# Fitting a minibinder to a nucleotide hydrolase

A lone tryptophan, on a loop near the target's C-terminus, offers a broad aromatic surface for a binder to cover. The target is the putative 2'-deoxynucleoside 5'-phosphate N-hydrolase 1 from Eucarida, and the binder is a three-helix miniprotein of 67 residues. All structures here are modeled, so every effect on binding is a prediction, not a measurement.

Target sequence: MPFFLSEEIITMATGLKVYFCGSIRAGRGDVEIYGRIVEMLGKYGTVLTPFVADPNLTVHSAEEGKAKTDKEIYDRDMSLLEECHAIVAEVTQPSLGVGFELGRGVAMNKKILCLYRPQPEKRLSAMVRGAEKDGFFTTKDYKEEDLPAIFDDFFQNFLRRDRKDSLDWKSYEPM

Starting binder: DMAEYSFESAYEVLKQLIKEGIVKTEEQIEQFVEQVIKKMRKMSDDEEVLQAIKDNLIKNGKKILNQ

Folding the sequences together gives this model.
């Protein structure tokens, strides 16, 4: 009998963790785009922030009857940001929160991909475009059909080891 | 080192699958590892590292299975 595991389990096994950011005040069209992006990112790693794409962020559920404080939201998001290996940000809609997360990600040496849909008579902030740094901070003006290629390129070398720190895999014993 | 981290992540998942009885045979270990390596290949062009991760996951998975 062929043996099959879900793609989710296989992806989780690779251990790659992705922090997705997007404006929480995005319009309905943008929230749907966020959802498709999060789904695509799930093919490469575990997305730590799927709630950013949830159009029904609410505290009305009985199990969720307590609103999170600003401190709790901040602490959660900073913990997830520290845990991640990569940040992917949809930056079309201006957001102070996304900008803050990107700045912290740079300070944490995270690999960052920003995704921008060019808008008539609008410009992406110089603080984002000017942060371009080969291999670490990349901004792409995108259409959705380009995303598979953009993500393949962004993720293609995450598992590269530093030659100076090479592990002797033949004798390696995991703890 | 992301390669070492990814190995350890895959190893922890494999251990849990064996503990839960989802992976029961050496062939199933090899099939799990092949699927993980196929996914990792999208994130690496270093076949030497990928082969080493594959060999080590299989070796250590078999040790757990036979405990």

Each candidate adds mutations to the baseline, the best binder so far, and is compared with it.

## 1. p.Lys42Glu/p.Glu48Gln

Binder Lys42, on helix 2, grazes target Tyr44 and Asp152, while Glu48, on helix 3, brushes target Arg161. Computed binding goes down. The new Glu42 makes only glancing contacts and Gln48 none that last. Both mutations remove a charge complementary to the nearby target surface, which may explain the loss.

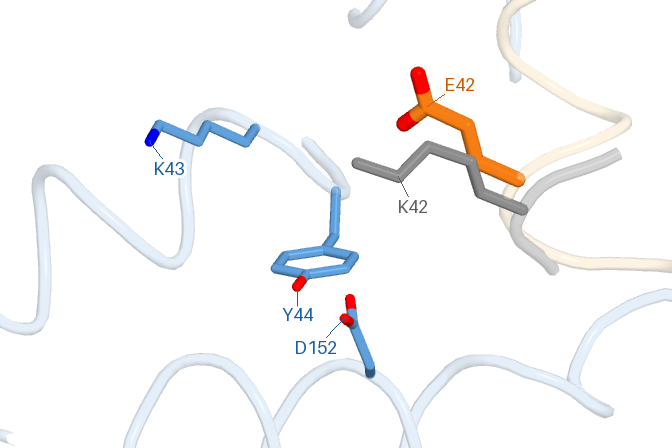
p.Lys42Glu near target Lys43, Tyr44 and Asp152, with the old side chain gray, the new one orange and target residues blue. Dashes in these pictures mark polar contacts in a single prediction; the text counts only contacts that most of the models share.

## 2. p.Lys39Arg/p.Val49Ile

Binder Lys39 forms a salt bridge with target Glu7, and Val49 rests against target Arg161. Predicted binding is about the same, so the baseline stays. Arginine preserves the bridge, as expected of another long cation. Isoleucine additionally reaches target Trp169, without evident net benefit.

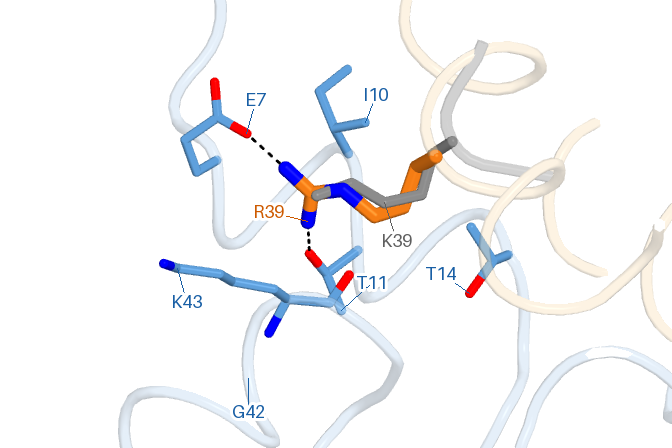
p.Lys39Arg beside target Glu7, Ile10, Thr11 and Thr14.

## 3. p.Ala10Met/p.Ser44Arg

Binder Ala10, on helix 1, sits against target Ala13, their backbones hydrogen-bonded; loop residue Ser44 skims target Leu159. The candidate underperforms badly in silico. Yet methionine keeps both interactions, and arginine bonds to the Leu159 backbone. The cost may lie elsewhere, as helix 1 loses contacts with target Lys17, Tyr172 and Pro174.

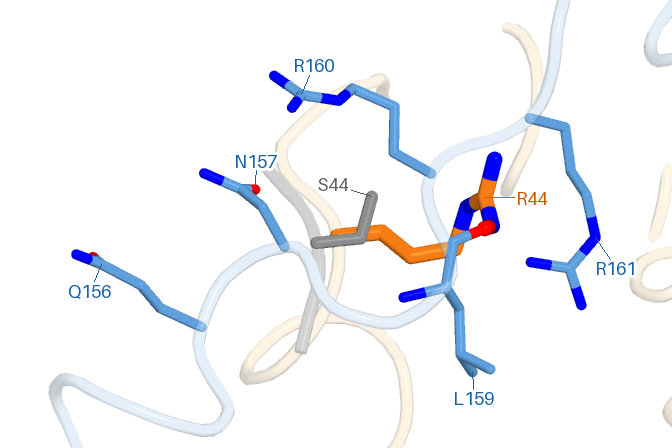
p.Ser44Arg near target Gln156, Leu159 and Arg161.

## 4. p.Tyr5Leu/p.Ser6Tyr

Binder Tyr5 lies on target Gly15 and His85 and hydrogen-bonds to Lys17, while Ser6 bonds to the target's Thr14 backbone. This pair is predicted to bind worse. Leucine retains only His85, and both hydrogen bonds disappear. The new tyrosine covers target Leu16 and Leu159, apparently competing with binder Met2 and Met43 for that surface.

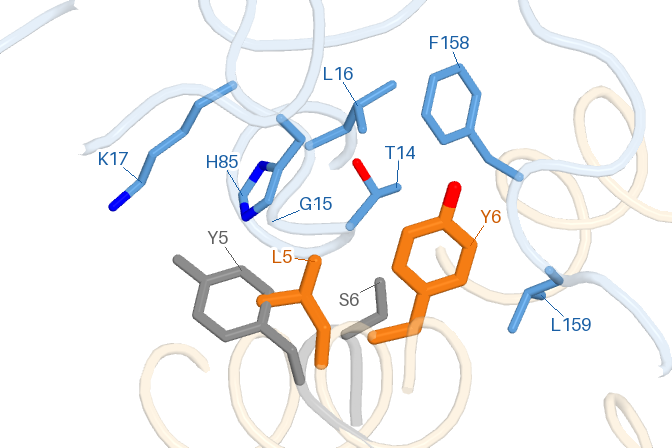
p.Tyr5Leu/p.Ser6Tyr with target Thr14, Leu16, His85 and Leu159.

## 5. p.Ala10His/p.Leu17Met

Binder Ala10 nestles against target Ala13, and Leu17 just reaches target Leu5. Computed binding falls steeply, and the binder cannot be placed reliably. A ring may not fit where the backbones approach so closely, though neither mutation is tested alone.

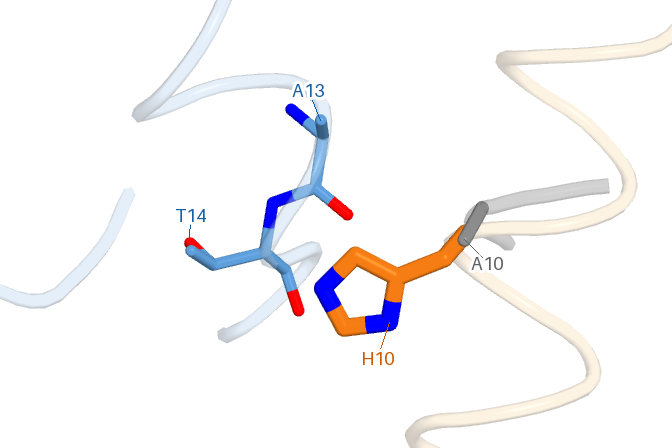
p.Ala10His beside target Ala13 and Thr14.

## 6. p.Gln35Arg/p.Met40Tyr

On binder helix 2, Gln35 touches target Ile10, and Met40 spans target Thr14 and Leu159. The candidate is predicted to bind far worse, with no trustworthy arrangement to inspect. One possibility is that rigid tyrosine cannot occupy the space that flexible methionine fills.

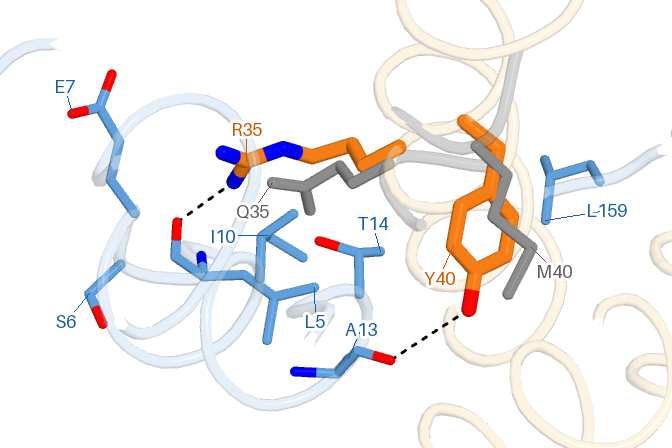
p.Gln35Arg/p.Met40Tyr near target Ile10, Thr14 and Leu159.

## 7. p.Phe7Tyr/p.Val13Leu

Binder Phe7 nests among target Trp169, Tyr172 and Pro174, while Val13 meets target Ala13. The pair underperforms in silico. Leucine adds target Ile9, but tyrosine keeps only Trp169. Its polar hydroxyl may be poorly accommodated in this cluster of rings.

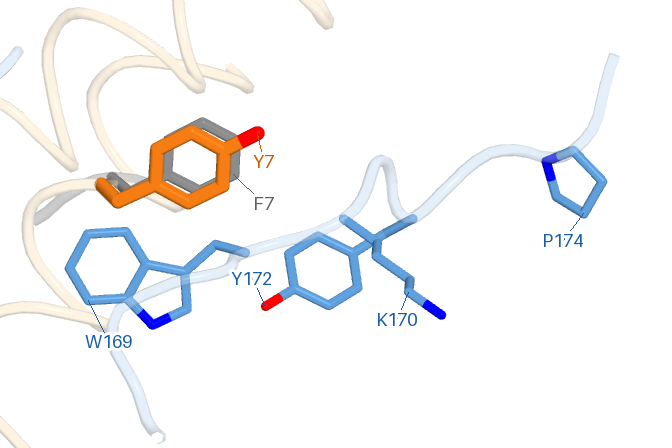
p.Phe7Tyr among target Trp169, Tyr172 and Pro174.

## 8. p.Ser9His/p.Asn60Tyr

Binder Ser9 hydrogen-bonds to the target backbone at Met12, Ala13 and Gly15; Asn60, on helix 3, touches target Pro174. Computed binding drops sharply, and the modeled complex becomes uncertain. Both replacements are bulkier, so crowding at either site is plausible.

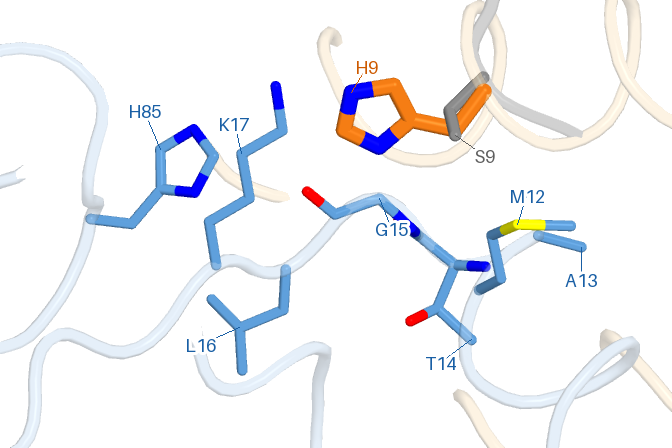
p.Ser9His overlaid on the baseline pose, near target Met12, Ala13 and Gly15.

## 9. p.Phe7Leu/p.Asp46Glu

Binder Phe7 contacts its three target rings, while loop residue Asp46 brushes target Arg161. The candidate is predicted to bind worse. Glutamate gains a salt bridge to target Arg160, but leucine misses target Pro174, and binder Ser9 loses its backbone bonds. Leucine may be too small to span the cluster.

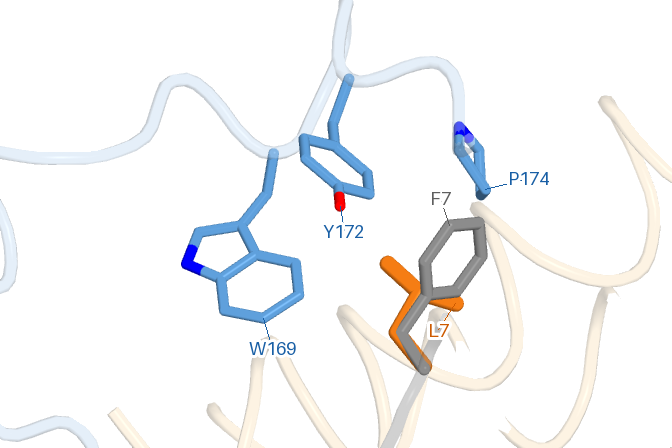
p.Phe7Leu among target Trp169, Tyr172 and Pro174.

## 10. p.Phe7His/p.Val49Ile

Binder Phe7 again starts in the ring cluster, and Val49 against target Arg161. In silico, this pair underperforms by a wide margin and yields no dependable complex. Since candidate 2 tolerates the same isoleucine, the smaller, more polar histidine is the likelier cause.

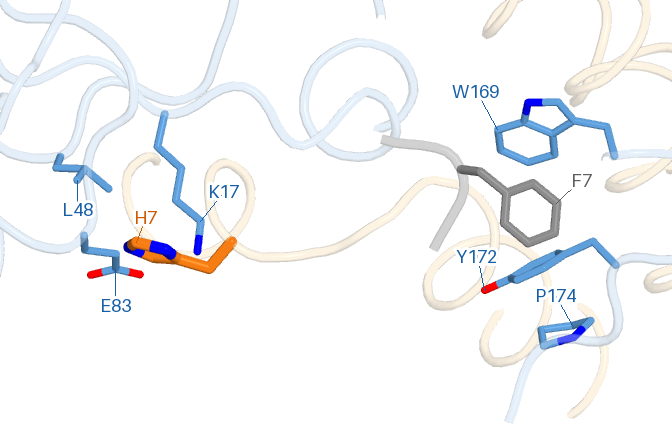
p.Phe7His overlaid on the baseline pose, near target Trp169, Tyr172 and Pro174.

## 11. p.Lys39Arg/p.Met43Ile

Binder Lys39 pairs with target Glu7, while Met43, one turn along helix 2, contacts target Thr14, Leu16, Phe155 and Leu159. Computed binding goes up, and both mutations enter the baseline.

Arginine keeps the salt bridge. Isoleucine trades Thr14 and Phe155 for target Tyr44 and retains backbone hydrogen bonds with target Phe158 and Leu159. Next door, binder Lys42 gains a salt bridge to target Asp152. The compact, branched side chain may seat the helix end better. Arginine's presence in the neutral candidate 2 points toward isoleucine without isolating it.

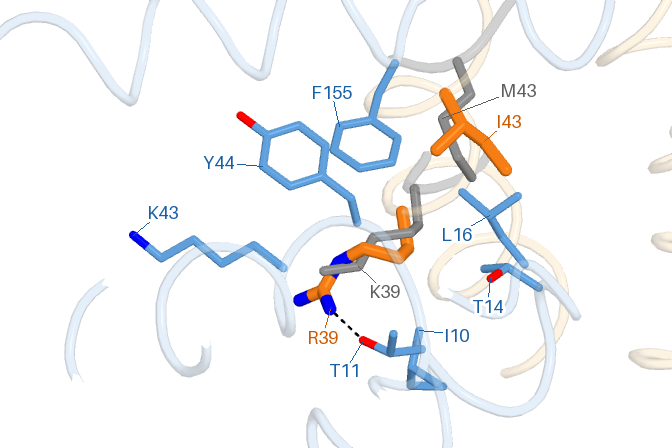
p.Lys39Arg/p.Met43Ile with target Ile10, Thr14, Leu16 and Tyr44.

## 12. p.Tyr11Trp/p.Phe32Leu

Binder Tyr11 leans on target Pro174, and Phe32 on target Leu5 and Ile10. The candidate underperforms the new baseline in silico. Tryptophan shifts to target Tyr172, and leucine exchanges Ile10 for target Phe3. Binder Val36 also loses Ile10, suggesting looser packing against that target helix.

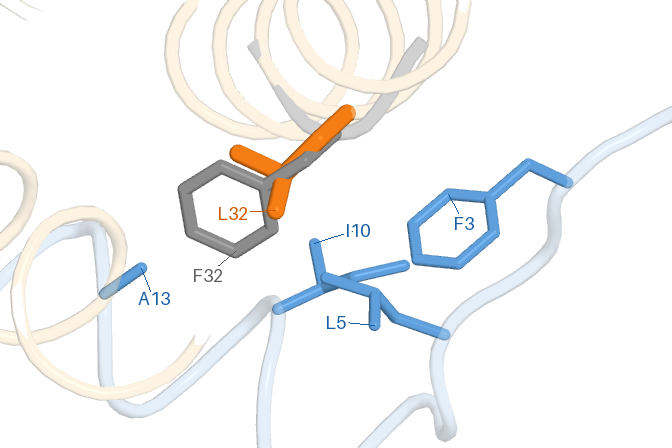
p.Phe32Leu near target Phe3, Leu5 and Ile10.

## 13. p.Gln31Lys/p.Lys42Met

Binder Gln31 touches target Phe3 and bonds to the Met1 backbone; Lys42 engages target Tyr44 and Asp152. Computed binding holds roughly level, and neither mutation is kept. Both polar links vanish while packing on Phe3 and Tyr44 survives, so the packing may matter more.

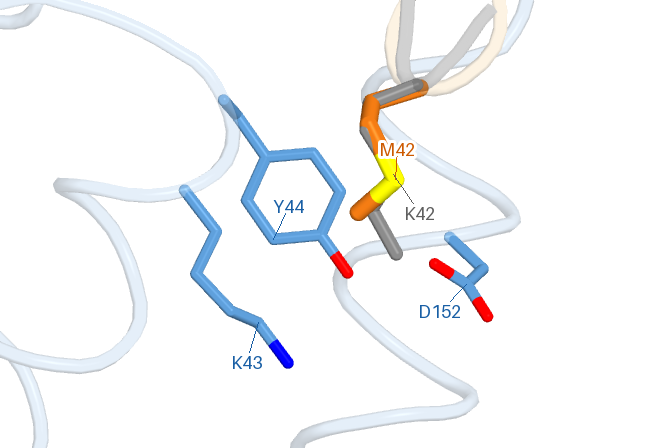
p.Lys42Met beside target Lys43, Tyr44 and Asp152.

## 14. p.Asn56Tyr/p.Lys59Ser

On binder helix 3, Asn56 lies against target Trp169, and Lys59 grazes target Lys170. Predicted binding weakens. Tyrosine leaves Trp169 and merely brushes target Tyr172, while serine finds no steady partner. There may be no room here for another ring to stack on the tryptophan.

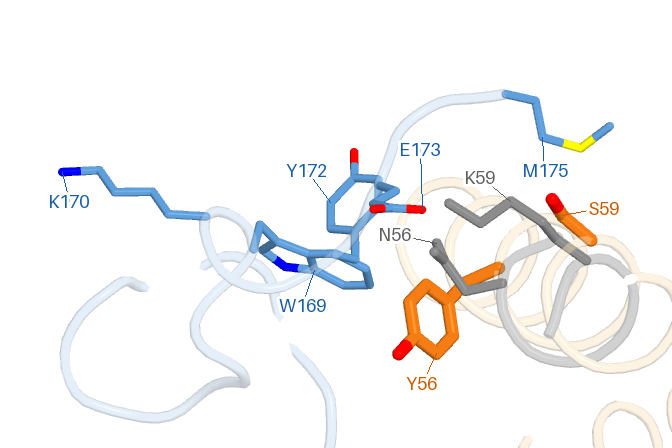
p.Asn56Tyr/p.Lys59Ser near target Trp169, Lys170 and Tyr172.

## 15. p.Tyr5His/p.Val49Ile

Binder Tyr5 contacts target Gly15, Lys17 and His85, while Val49 now lines target Leu159, Arg160 and Arg161. The candidate is predicted to bind better and becomes the baseline.

Histidine preserves the packing and swaps the Lys17 hydrogen bond for one to the Gly15 backbone. Isoleucine, one carbon larger, adds target Trp169, and binder Ile53 gains target Leu159. Isoleucine also reaches Trp169 in the neutral candidate 2, so the benefit may depend on histidine or on the altered surroundings.

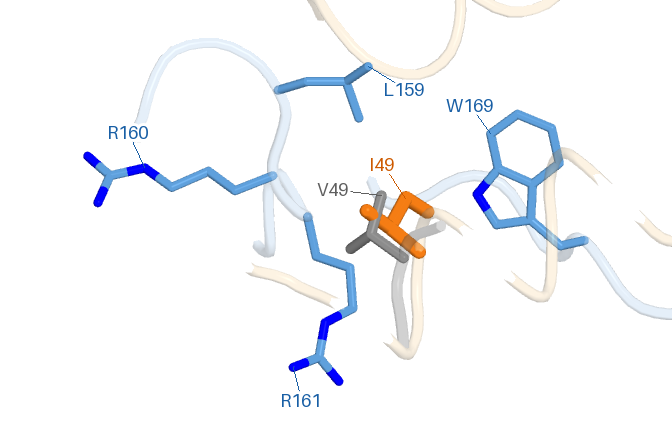
p.Val49Ile with target Leu159, Arg160, Arg161 and Trp169.

## 16. p.Met2Leu/p.Leu50Met

Binder Met2 reaches among target Leu16, His85, Phe158 and Leu159; binder Leu50 also touches Leu159. Computed binding goes down. The new Met50 keeps its contact, but Leu2 loses target Leu16, and binder Ile49 and Ile53 part from Leu159. Position 2 may need methionine's longer reach.

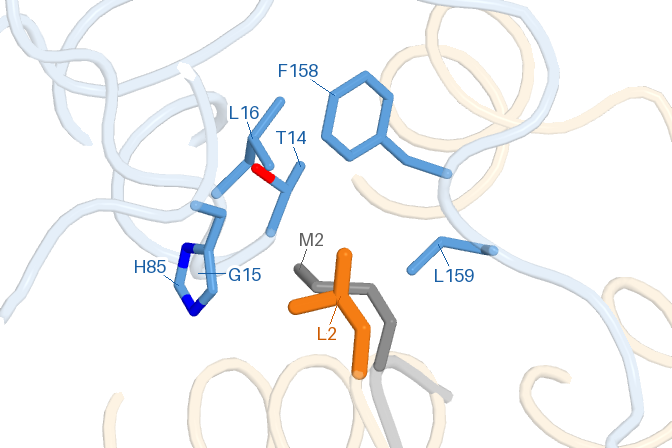
p.Met2Leu among target Leu16, His85, Phe158 and Leu159.

## 17. p.Glu4Arg/p.Val23Ile

Binder Glu4 skims target Leu167, Trp169 and Tyr172, and loop residue Val23 touches target Phe3. Predicted binding is essentially unchanged, so the baseline stands. Arginine remains peripheral and isoleucine keeps Phe3, suggesting that both positions have some latitude.

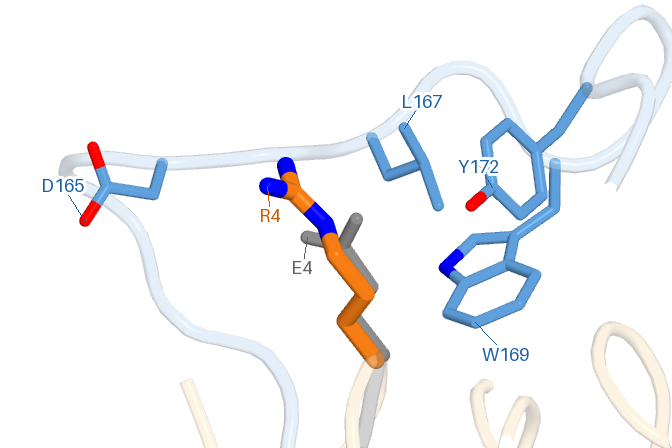
p.Glu4Arg near target Asp165, Leu167 and Trp169.

## The resulting design

Candidate 15 is the best overall. It carries p.Tyr5His/p.Lys39Arg/p.Met43Ile/p.Val49Ile and is predicted to bind far better than the starting binder, with a confidently modeled interface.

Final binder: DMAEHSFESAYEVLKQLIKEGIVKTEEQIEQFVEQVIKRMRKISDDEEILQAIKDNLIKNGKKILNQ

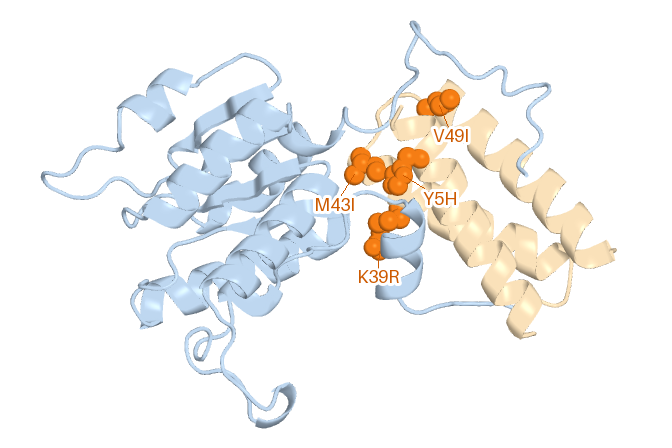
The final complex, with the target pale blue, the binder pale orange and mutated side chains as orange spheres.

## What this target wants from a binder

The predictions favor closely fitted hydrophobic side chains in three areas. Around target Trp169, Tyr172 and Pro174, they favor phenylalanine at binder position 7, supported by Ile49 and a compact Asn56. Around target Leu16 and Leu159, they favor flexible methionines at binder positions 2 and 40 and isoleucine at 43. Against target Ile10, they favor an aromatic residue at binder position 32.

Polar contacts complete the modeled fit: a long cation at binder position 39 pairs with target Glu7, and binder His5 and Ser6 bond to the target backbone. Position 42 appears to accept lysine or methionine, whereas an acid near target Asp152 is best avoided.

The largest predicted losses accompany added bulk at binder positions 9, 10 and 40, or histidine at 7. Because the mutations come in pairs, these assignments remain inferences, but they argue for keeping Ser9 and Ala10 small and leaving Phe7 and Met40 in place.